Biochemist: What surface does the binder cover on this DUF305 domain-containing protein? Here are the sequences.

Target: MMGRGHGMPQGMSMPQAAAGGGMMGQDHAMPSGMNMPRTAFSEAEMSMHRAMMMATDVNTQRTWARKMIAHHRGAIAMSQALLESDAPDPEARRMAQAVVDTVTPEIAELESWLERHPA

Starting binder, a 91-residue minibinder: DKIPEKDLRNYTNDIAGQLSFIRSYLSELAGSNPRARKLYKKQKRLAKEADAYAKAGDYEGFYKDKKLLKEIEALKEEFFDLMDYLRDQAR

The predicted pose of the binder on its target:
């Protein structure tokens, strides 16, 4: 029917690459993680989508900071799912651990900035 | 008093986009899922109210309509709760 936004619905800050659907009327198209069975990764994707939509603030800079925190937490959750999987490749383990180590202090910095710039 | 008009416009348009996103999912489900049908009716009402502000260019009025904003936040929470439930059923 009326499809919209192959991968880019309006108002969504994260691309919906998995949905990549046509215009708004692509009624069979399902966004990544929304209608899929629960897995470690689909859980992380759904949680991230929810958190990013709830992170709307009238102050644009605060919106950015809150959405970046949600994004980083999703990256941590996905990396932890790999680290908890059965016998991951050592190189993948190192990359997943590096993600966790890198974004954790970035989250703390963003949280500190938000505390110093209240709405 | 000091919210830049561009921020108010971005805020209003972002929320309108969120409502449109939610509607696309609910419209697919409303024919077969009573909970989705109920949320679909609520989404349409709230989107109409938000659209009225956007069409009037009254972005400050939208931001000050705290009752409407609270209802929209509740709709967003209910939507994700429904999506969560449907994912559990897909196991």
């Amino acid at each position: 029917m009326m499809g919209r936004g192959h991968g880019m619905p309006q108002g969504m800050s994260m691309p919906q690459a998995a949905a990549g659907g046509g215009m708004m009327g692509q009624d069979h198209a399902m966004p990544s993680g929304m209608n899929m069975p629960r897995t470690a990764f689909s859980e992380a994707e759904m949680s991230m989508h929810r958190a990013m939509m709830m992170a709307t603030d009238v102050n644009t800079q605060r919106t950015w900071a809150r959405k970046m925190i949600a994004h980083h937490r999703g990256a941590i959750a996905m990396s932890q799912a790999l680290l908890e999987s059965d016998a991951p490749d050592p190189e993948a383990r190192r990359m997943a651990q590096a993600v966790v180590d890198t974004v954790t202090p970035e989250i703390a910095e963003l949280e500190s900035w938000l505390e110093r710039h209240p709405a | 008093d000091k919210i830049p008009e561009k921020d108010l416009r971005n805020y209003t348009n972002d929320i309108a986009g969120q409502l449109s996103f939610i509607r696309s999912y609910l419209s697919e489900l409303a024919g077969s899922n009573p909970r989705a049908r109920k949320l679909y009716k609520k989404q349409k009402r709230l989107a109409k109210e938000a659209d009225a502000y956007a069409k009037a260019g009254d972005y400050e009025g939208f931001y000050k309509d705290k009752k409407l904003l609270k209802e929209i936040e509740a709709l967003k929470e209910e939507f994700f709760d429904l999506m969560d439930y449907l994912r559990d059923q897909a196991r």

Structural biologist: Its first and fourth helices cover a methionine-rich patch, including target M46, M53 and M54, with R38 and R50 supplying positive charge and T56 to V58 forming an adjoining loop. All structures and effects here come from computational prediction, not measurement.

Biochemist: Take E28->K/D84->E. Binder E28 grazes target H28 and M30, while D84 forms a salt bridge with R38.

Structural biologist: The pair is predicted to be helpful and becomes the parent. K28 meets target S32, and E84 lies against M46 and pairs with R50. Glutamate's extra reach may suit that spot, but the pose shifts and neither replacement is isolated.

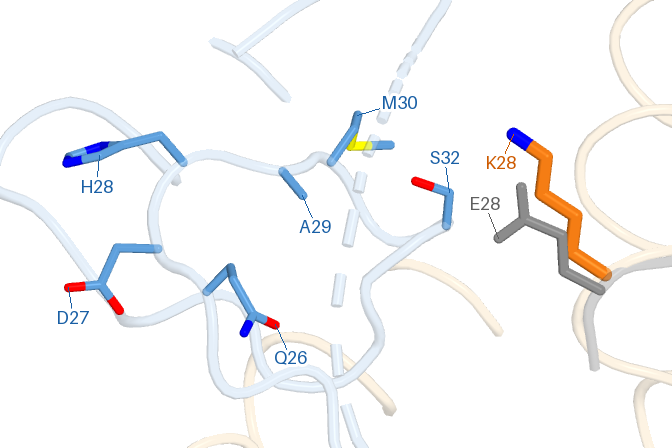
E28->K near target H28, M30 and S32, with the old side chain gray, the new one orange and target residues blue. These views use one predicted model apiece and draw its polar contacts as dashes; the description keeps to bonds found in a majority of the models.

Biochemist: What about I22->V/E84->Y? I22 rests on target M53, and E84 has its new R50 bridge.

Structural biologist: This variant is predicted to be harmful. V22 hardly reaches M53, and Y84 keeps M46 but has no charge for R50. Binder D81 loses its R50 bridge too, so both packing and charge pairing may suffer.

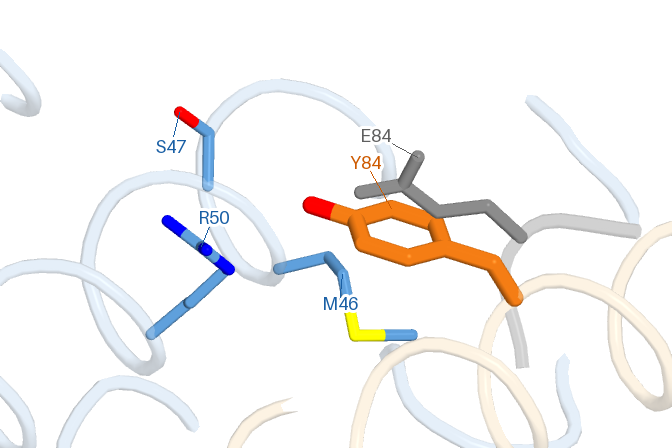
E84->Y with target M46, S47 and R50.

Biochemist: In F21->M/M83->E, the original residues touch target P15 and M53, and M46, respectively.

Structural biologist: The prediction is harmful. M21 only brushes H49 and M53, while E83 sits against M34 and M46. Losing a ring and putting charge among methionines are both plausible costs.

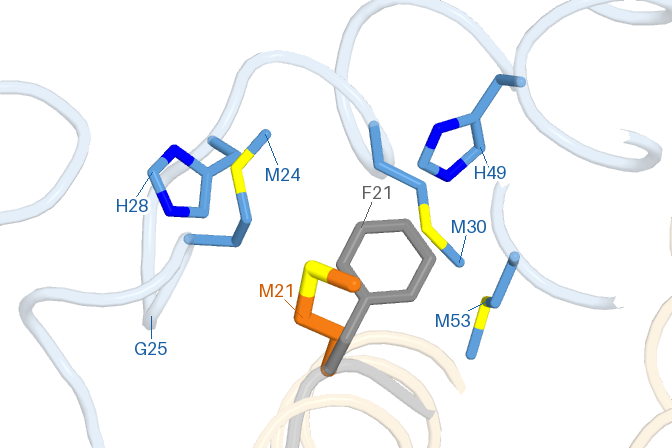
F21->M near target H49 and M53, with the old binder overlaid on the new pose.

Biochemist: E77->F/E84->S replaces two acids that bridge to target R50 and touch M54 and M46, respectively.

Structural biologist: Together they are predicted to be harmful. F77 retains M54, S84 scarcely meets M46, and D81's bridge also goes. R50 loses three acidic partners, the likely problem.

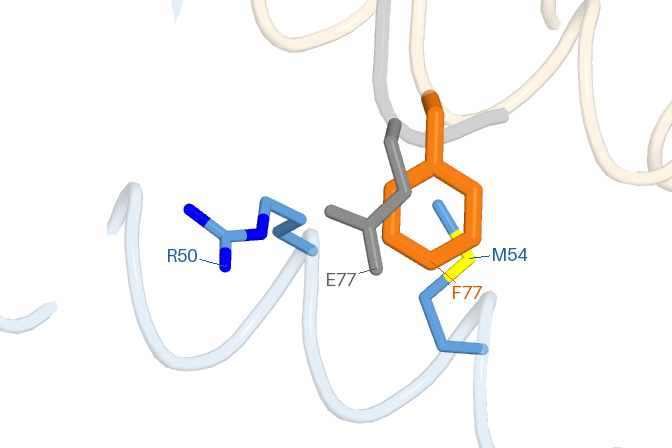
E77->F with target R50 and M54.

Biochemist: And F21->N/E84->V, changing the ring on target P15 and M53 and the acid on M46 and R50?

Structural biologist: Also harmful, by prediction. N21 leaves M53 and just grazes A29 and M30. V84 touches M46 but, like tyrosine and serine, cannot form the R50 bridge, which may be their shared weakness.

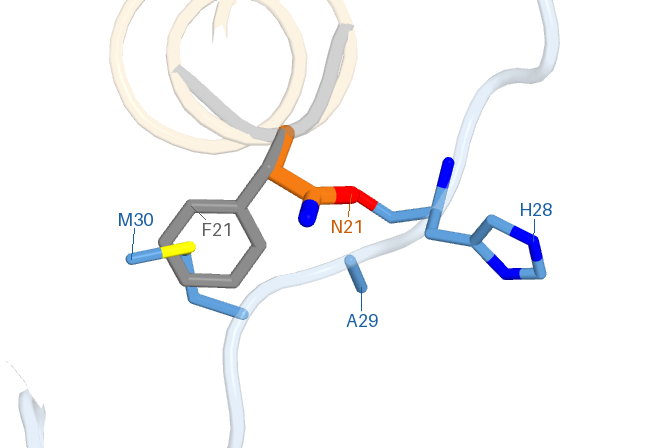
F21->N near target A29 and M30, with the old binder overlaid on the new pose.

Biochemist: Next is Y11->F/F80->Y. Y11 lies along target T56, D57 and V58; F80 nestles among M46, H49, R50 and M53.

Structural biologist: These are predicted to be harmless, with no gain, so the parent stays. Both rings keep their partners, suggesting that the hydroxyl matters little at either position.

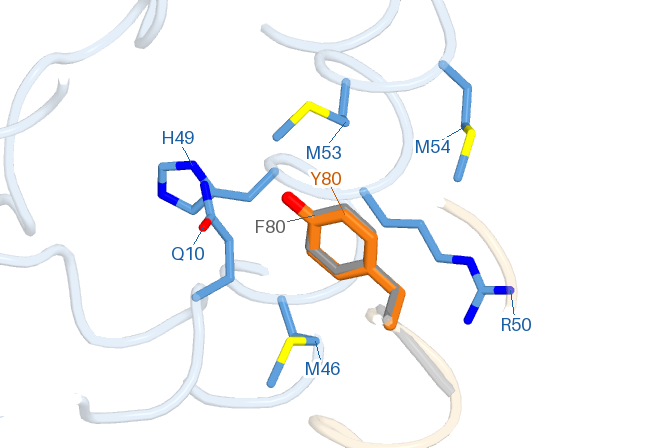
F80->Y among target M46, H49, R50 and M53.

Biochemist: G17->D/Y25->T? Binder G17 has no lasting contact, and Y25 leans on target P31.

Structural biologist: The modelled effect is neutral. Neither new residue holds a contact, so the one with P31 appears dispensable.

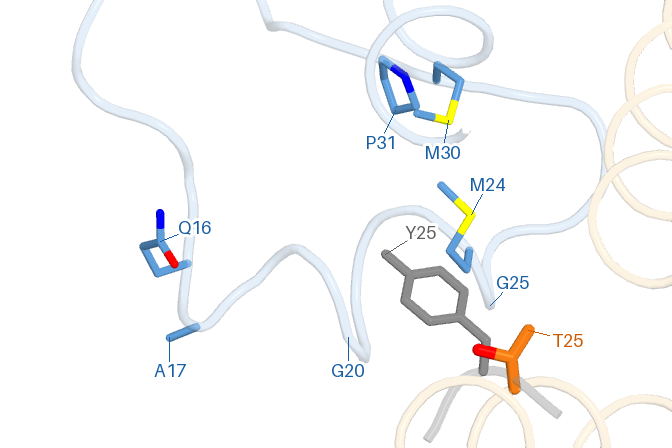
Y25->T near target M30 and P31.

Biochemist: Consider Y63->E/K76->R. Y63 touches target V58. K76 lies across M53 and M54 and hydrogen-bonds to M53's backbone.

Structural biologist: That combination is predicted to be harmful. Both new residues keep the same partners, so the contacts don't explain it. A carboxylate may be a poorer neighbor for valine than a ring is.

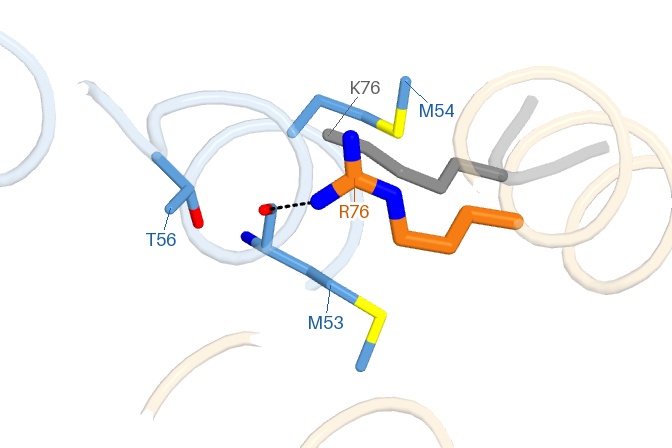
K76->R with target M53, M54 and T56.

Biochemist: Y63->V/F80->T changes the ring on target V58 and the one amid M46, H49, R50 and M53.

Structural biologist: It is predicted to be very harmful, leaving no reliable binding arrangement from which to read contacts. Removing two large rings probably takes away too much packing surface.

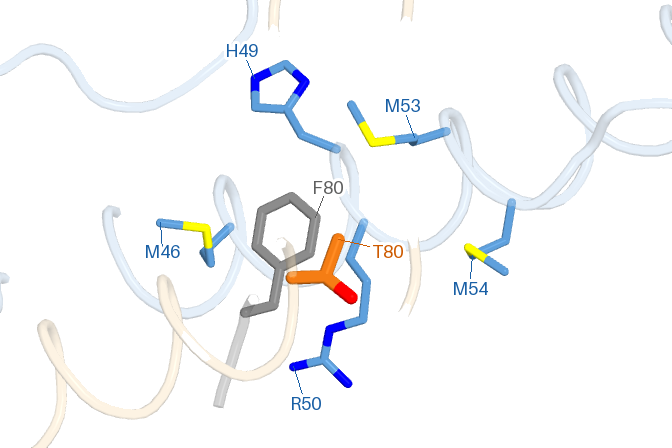
F80->T with target M46, H49, R50 and M53.

Biochemist: What of Q18->D/Y25->H? Q18 touches target M53 and hydrogen-bonds to its backbone and to T56. Y25 rests on P31.

Structural biologist: The predictions call this helpful, and it becomes the parent. Yet D18 touches M53 without either hydrogen bond, H25 has no stable partner, and binder I15 leaves T56. The pose moves, but the contacts don't account for the gain.

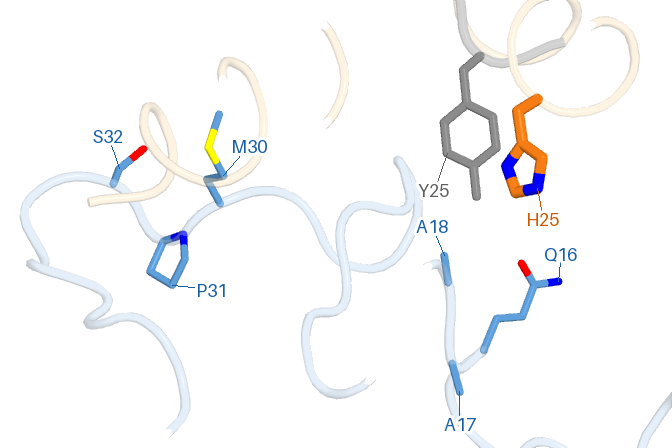
Y25->H near target M30, P31 and S32.

Biochemist: Then Y11->F/T12->Y. Y11 lines target T56 to V58, whereas T12 makes no consistent contact.

Structural biologist: Harmless is the prediction, and the parent stands. F11 keeps D57 and V58, though not T56, and Y12 finds no partner. Again, the ring at 11 seems sufficient.

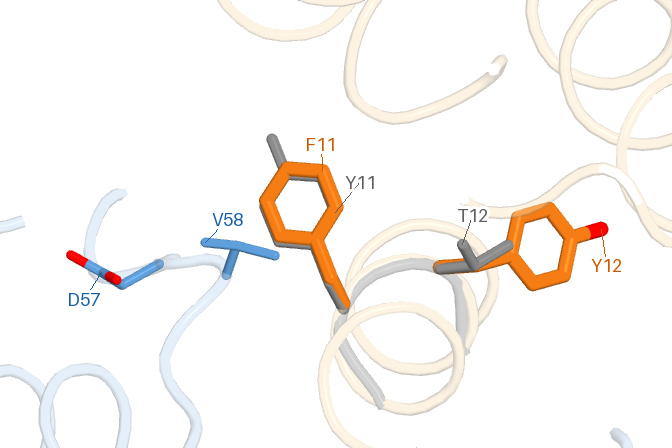
Y11->F/T12->Y near target D57 and V58, with the old binder overlaid on the new pose.

Biochemist: E73->Y/K76->R? E73 skims target M54, and K76 holds M53, including its backbone, and M54.

Structural biologist: This is predicted to make little difference. Y73 has no steady partner, while R76 keeps lysine's contacts and adds a hydrogen bond to T56. Arginine looks tolerated, which casts suspicion on Y63->E earlier, although the parent differs.

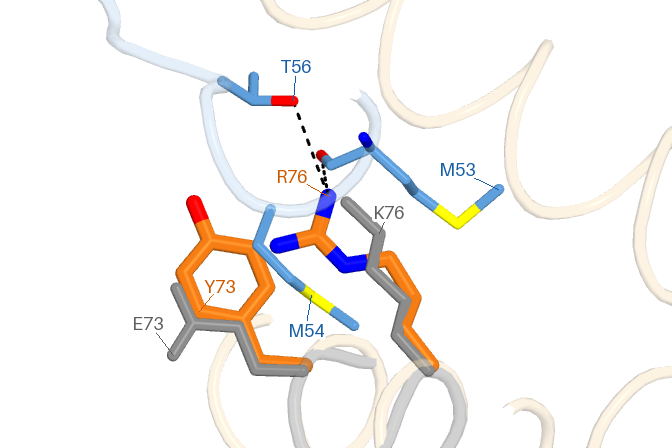
E73->Y/K76->R near target M53, M54 and T56, with the old binder overlaid on the new pose.

Biochemist: Y63->R/K76->F alters the ring on target V58 and the lysine on M53 and M54.

Structural biologist: The variant comes out as harmful in the model. R63 still meets V58. F76 touches both methionines but cannot donate the hydrogen bond to M53's backbone. That loss, or losing the ring at 63, could be responsible.

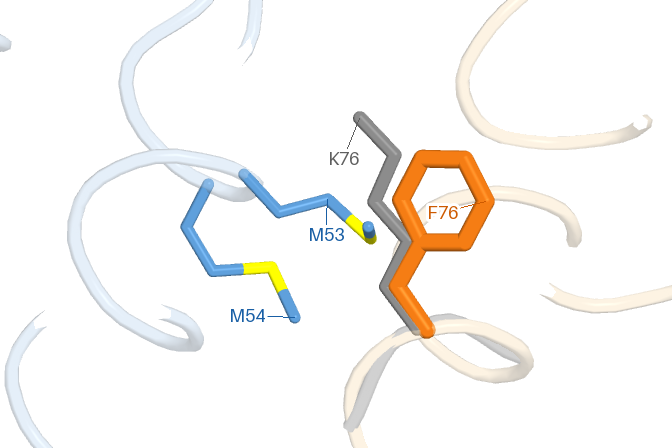
K76->F with target M53 and M54.

Biochemist: Now E73->T/R87->L. E73 lightly touches target M54. R87 hydrogen-bonds to S42's backbone and sits near R38, another positive charge.

Structural biologist: These replacements are predicted to be helpful and are carried into the parent. T73 remains marginal, while L87 fits against M36, R38, S42 and M46, with a backbone hydrogen bond to R38. Binder I15 also regains T56. Trading charge repulsion for nonpolar packing is the likeliest reason, though R87->L is never tested alone.

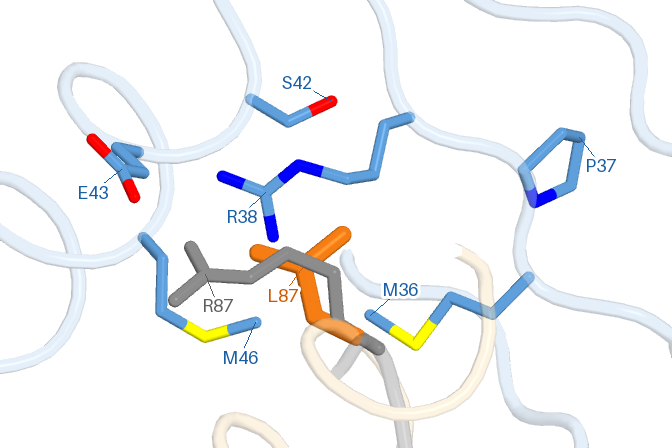
R87->L among target M36, R38, S42 and M46.

Biochemist: How about F80->L/L86->I? F80 contacts target M46, H49, R50 and M53, now with a backbone hydrogen bond to R50. L86 grazes M36.

Structural biologist: A harmful change is predicted. L80 loses H49 and the hydrogen bond, and I86 only skims G33. With tyrosine tolerated and threonine in a much poorer variant, I infer that position 80 prefers an aromatic ring.

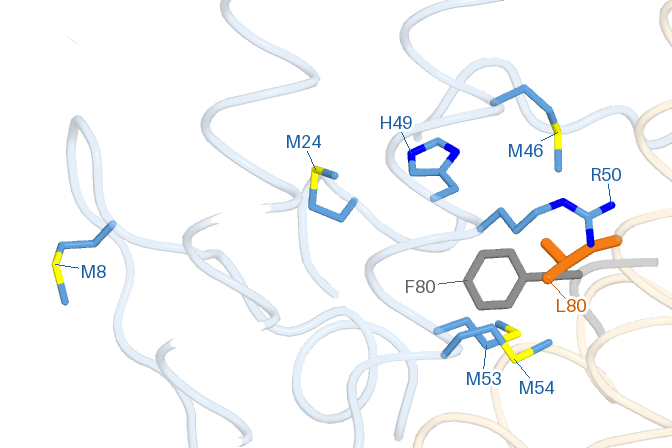
F80->L among target M46, H49, R50 and M53.

Biochemist: In D18->L/L86->H, D18 starts against target M53 and L86 just within reach of M36.

Structural biologist: The predicted harm is large, and no dependable pose emerges. Position 18 may prefer a polar residue such as aspartate or glutamine, but H86 could equally be the cause.

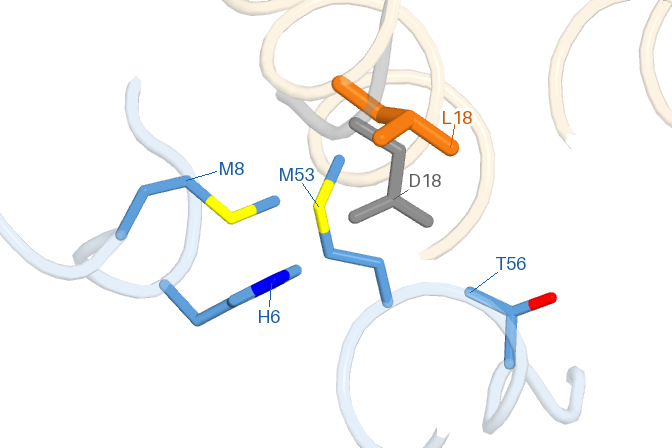
D18->L near target M53 and T56.

Biochemist: And F21->Y/K28->E? Binder F21 now lies against target M24, G25 and M53, and K28 brushes D27 and S32.

Structural biologist: They are predicted to be harmless, leaving the parent in place. Y21 keeps M53 and meets M14, while E28 touches S32. Either ring seems acceptable at 21. The tolerated reversal at 28 also hints that D84->E drove the earlier gain.

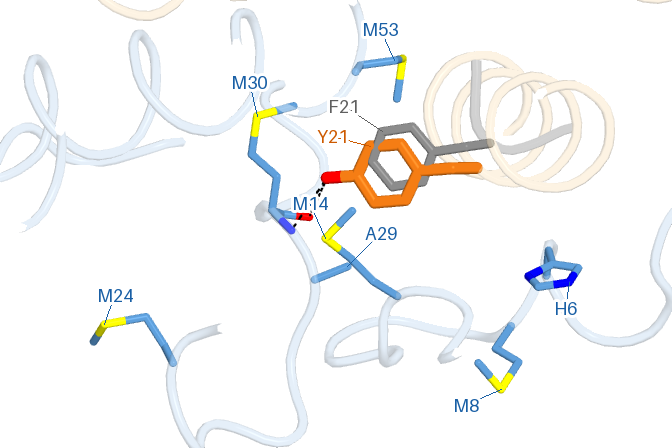
F21->Y near target M14, M24 and M53.

Biochemist: Which design is best overall?

Structural biologist: The one carrying Q18->D/Y25->H/E28->K/E73->T/D84->E/R87->L. It is predicted to be far better than the start, with a confidently modelled interface.

Final binder: DKIPEKDLRNYTNDIAGDLSFIRSHLSKLAGSNPRARKLYKKQKRLAKEADAYAKAGDYEGFYKDKKLLKEITALKEEFFDLMEYLLDQAR

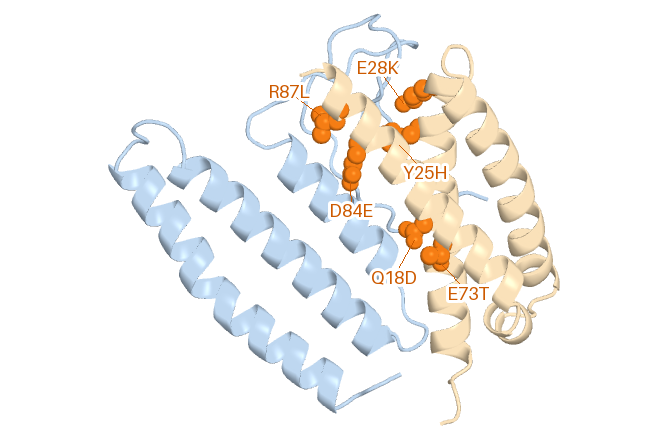
The whole final complex, with the target pale blue, the binder pale orange and side chains differing from the start as orange spheres.

Biochemist: So what does this target want from a binder?

Structural biologist: Since replacements come in pairs, single-position preferences are inferences. The predictions favor an aromatic ring at binder 80, amid target M46, H49, R50 and M53, and another at 21 beside M53. They favor rings at 11 and 63 against V58, lysine or arginine at 76 to reach M53's backbone, and acids near R50, especially E84 alongside D81. Nonpolar M83 and L87 suit the M46 region, and aspartate is favored at 18 for unclear reasons.

They disfavor shrinking the rings at 21, 63 and 80, stripping R50 of its acidic partners, removing the hydrogen-bond donor at 76, and placing charge at 83 or a positive side chain at 87 beside target R38.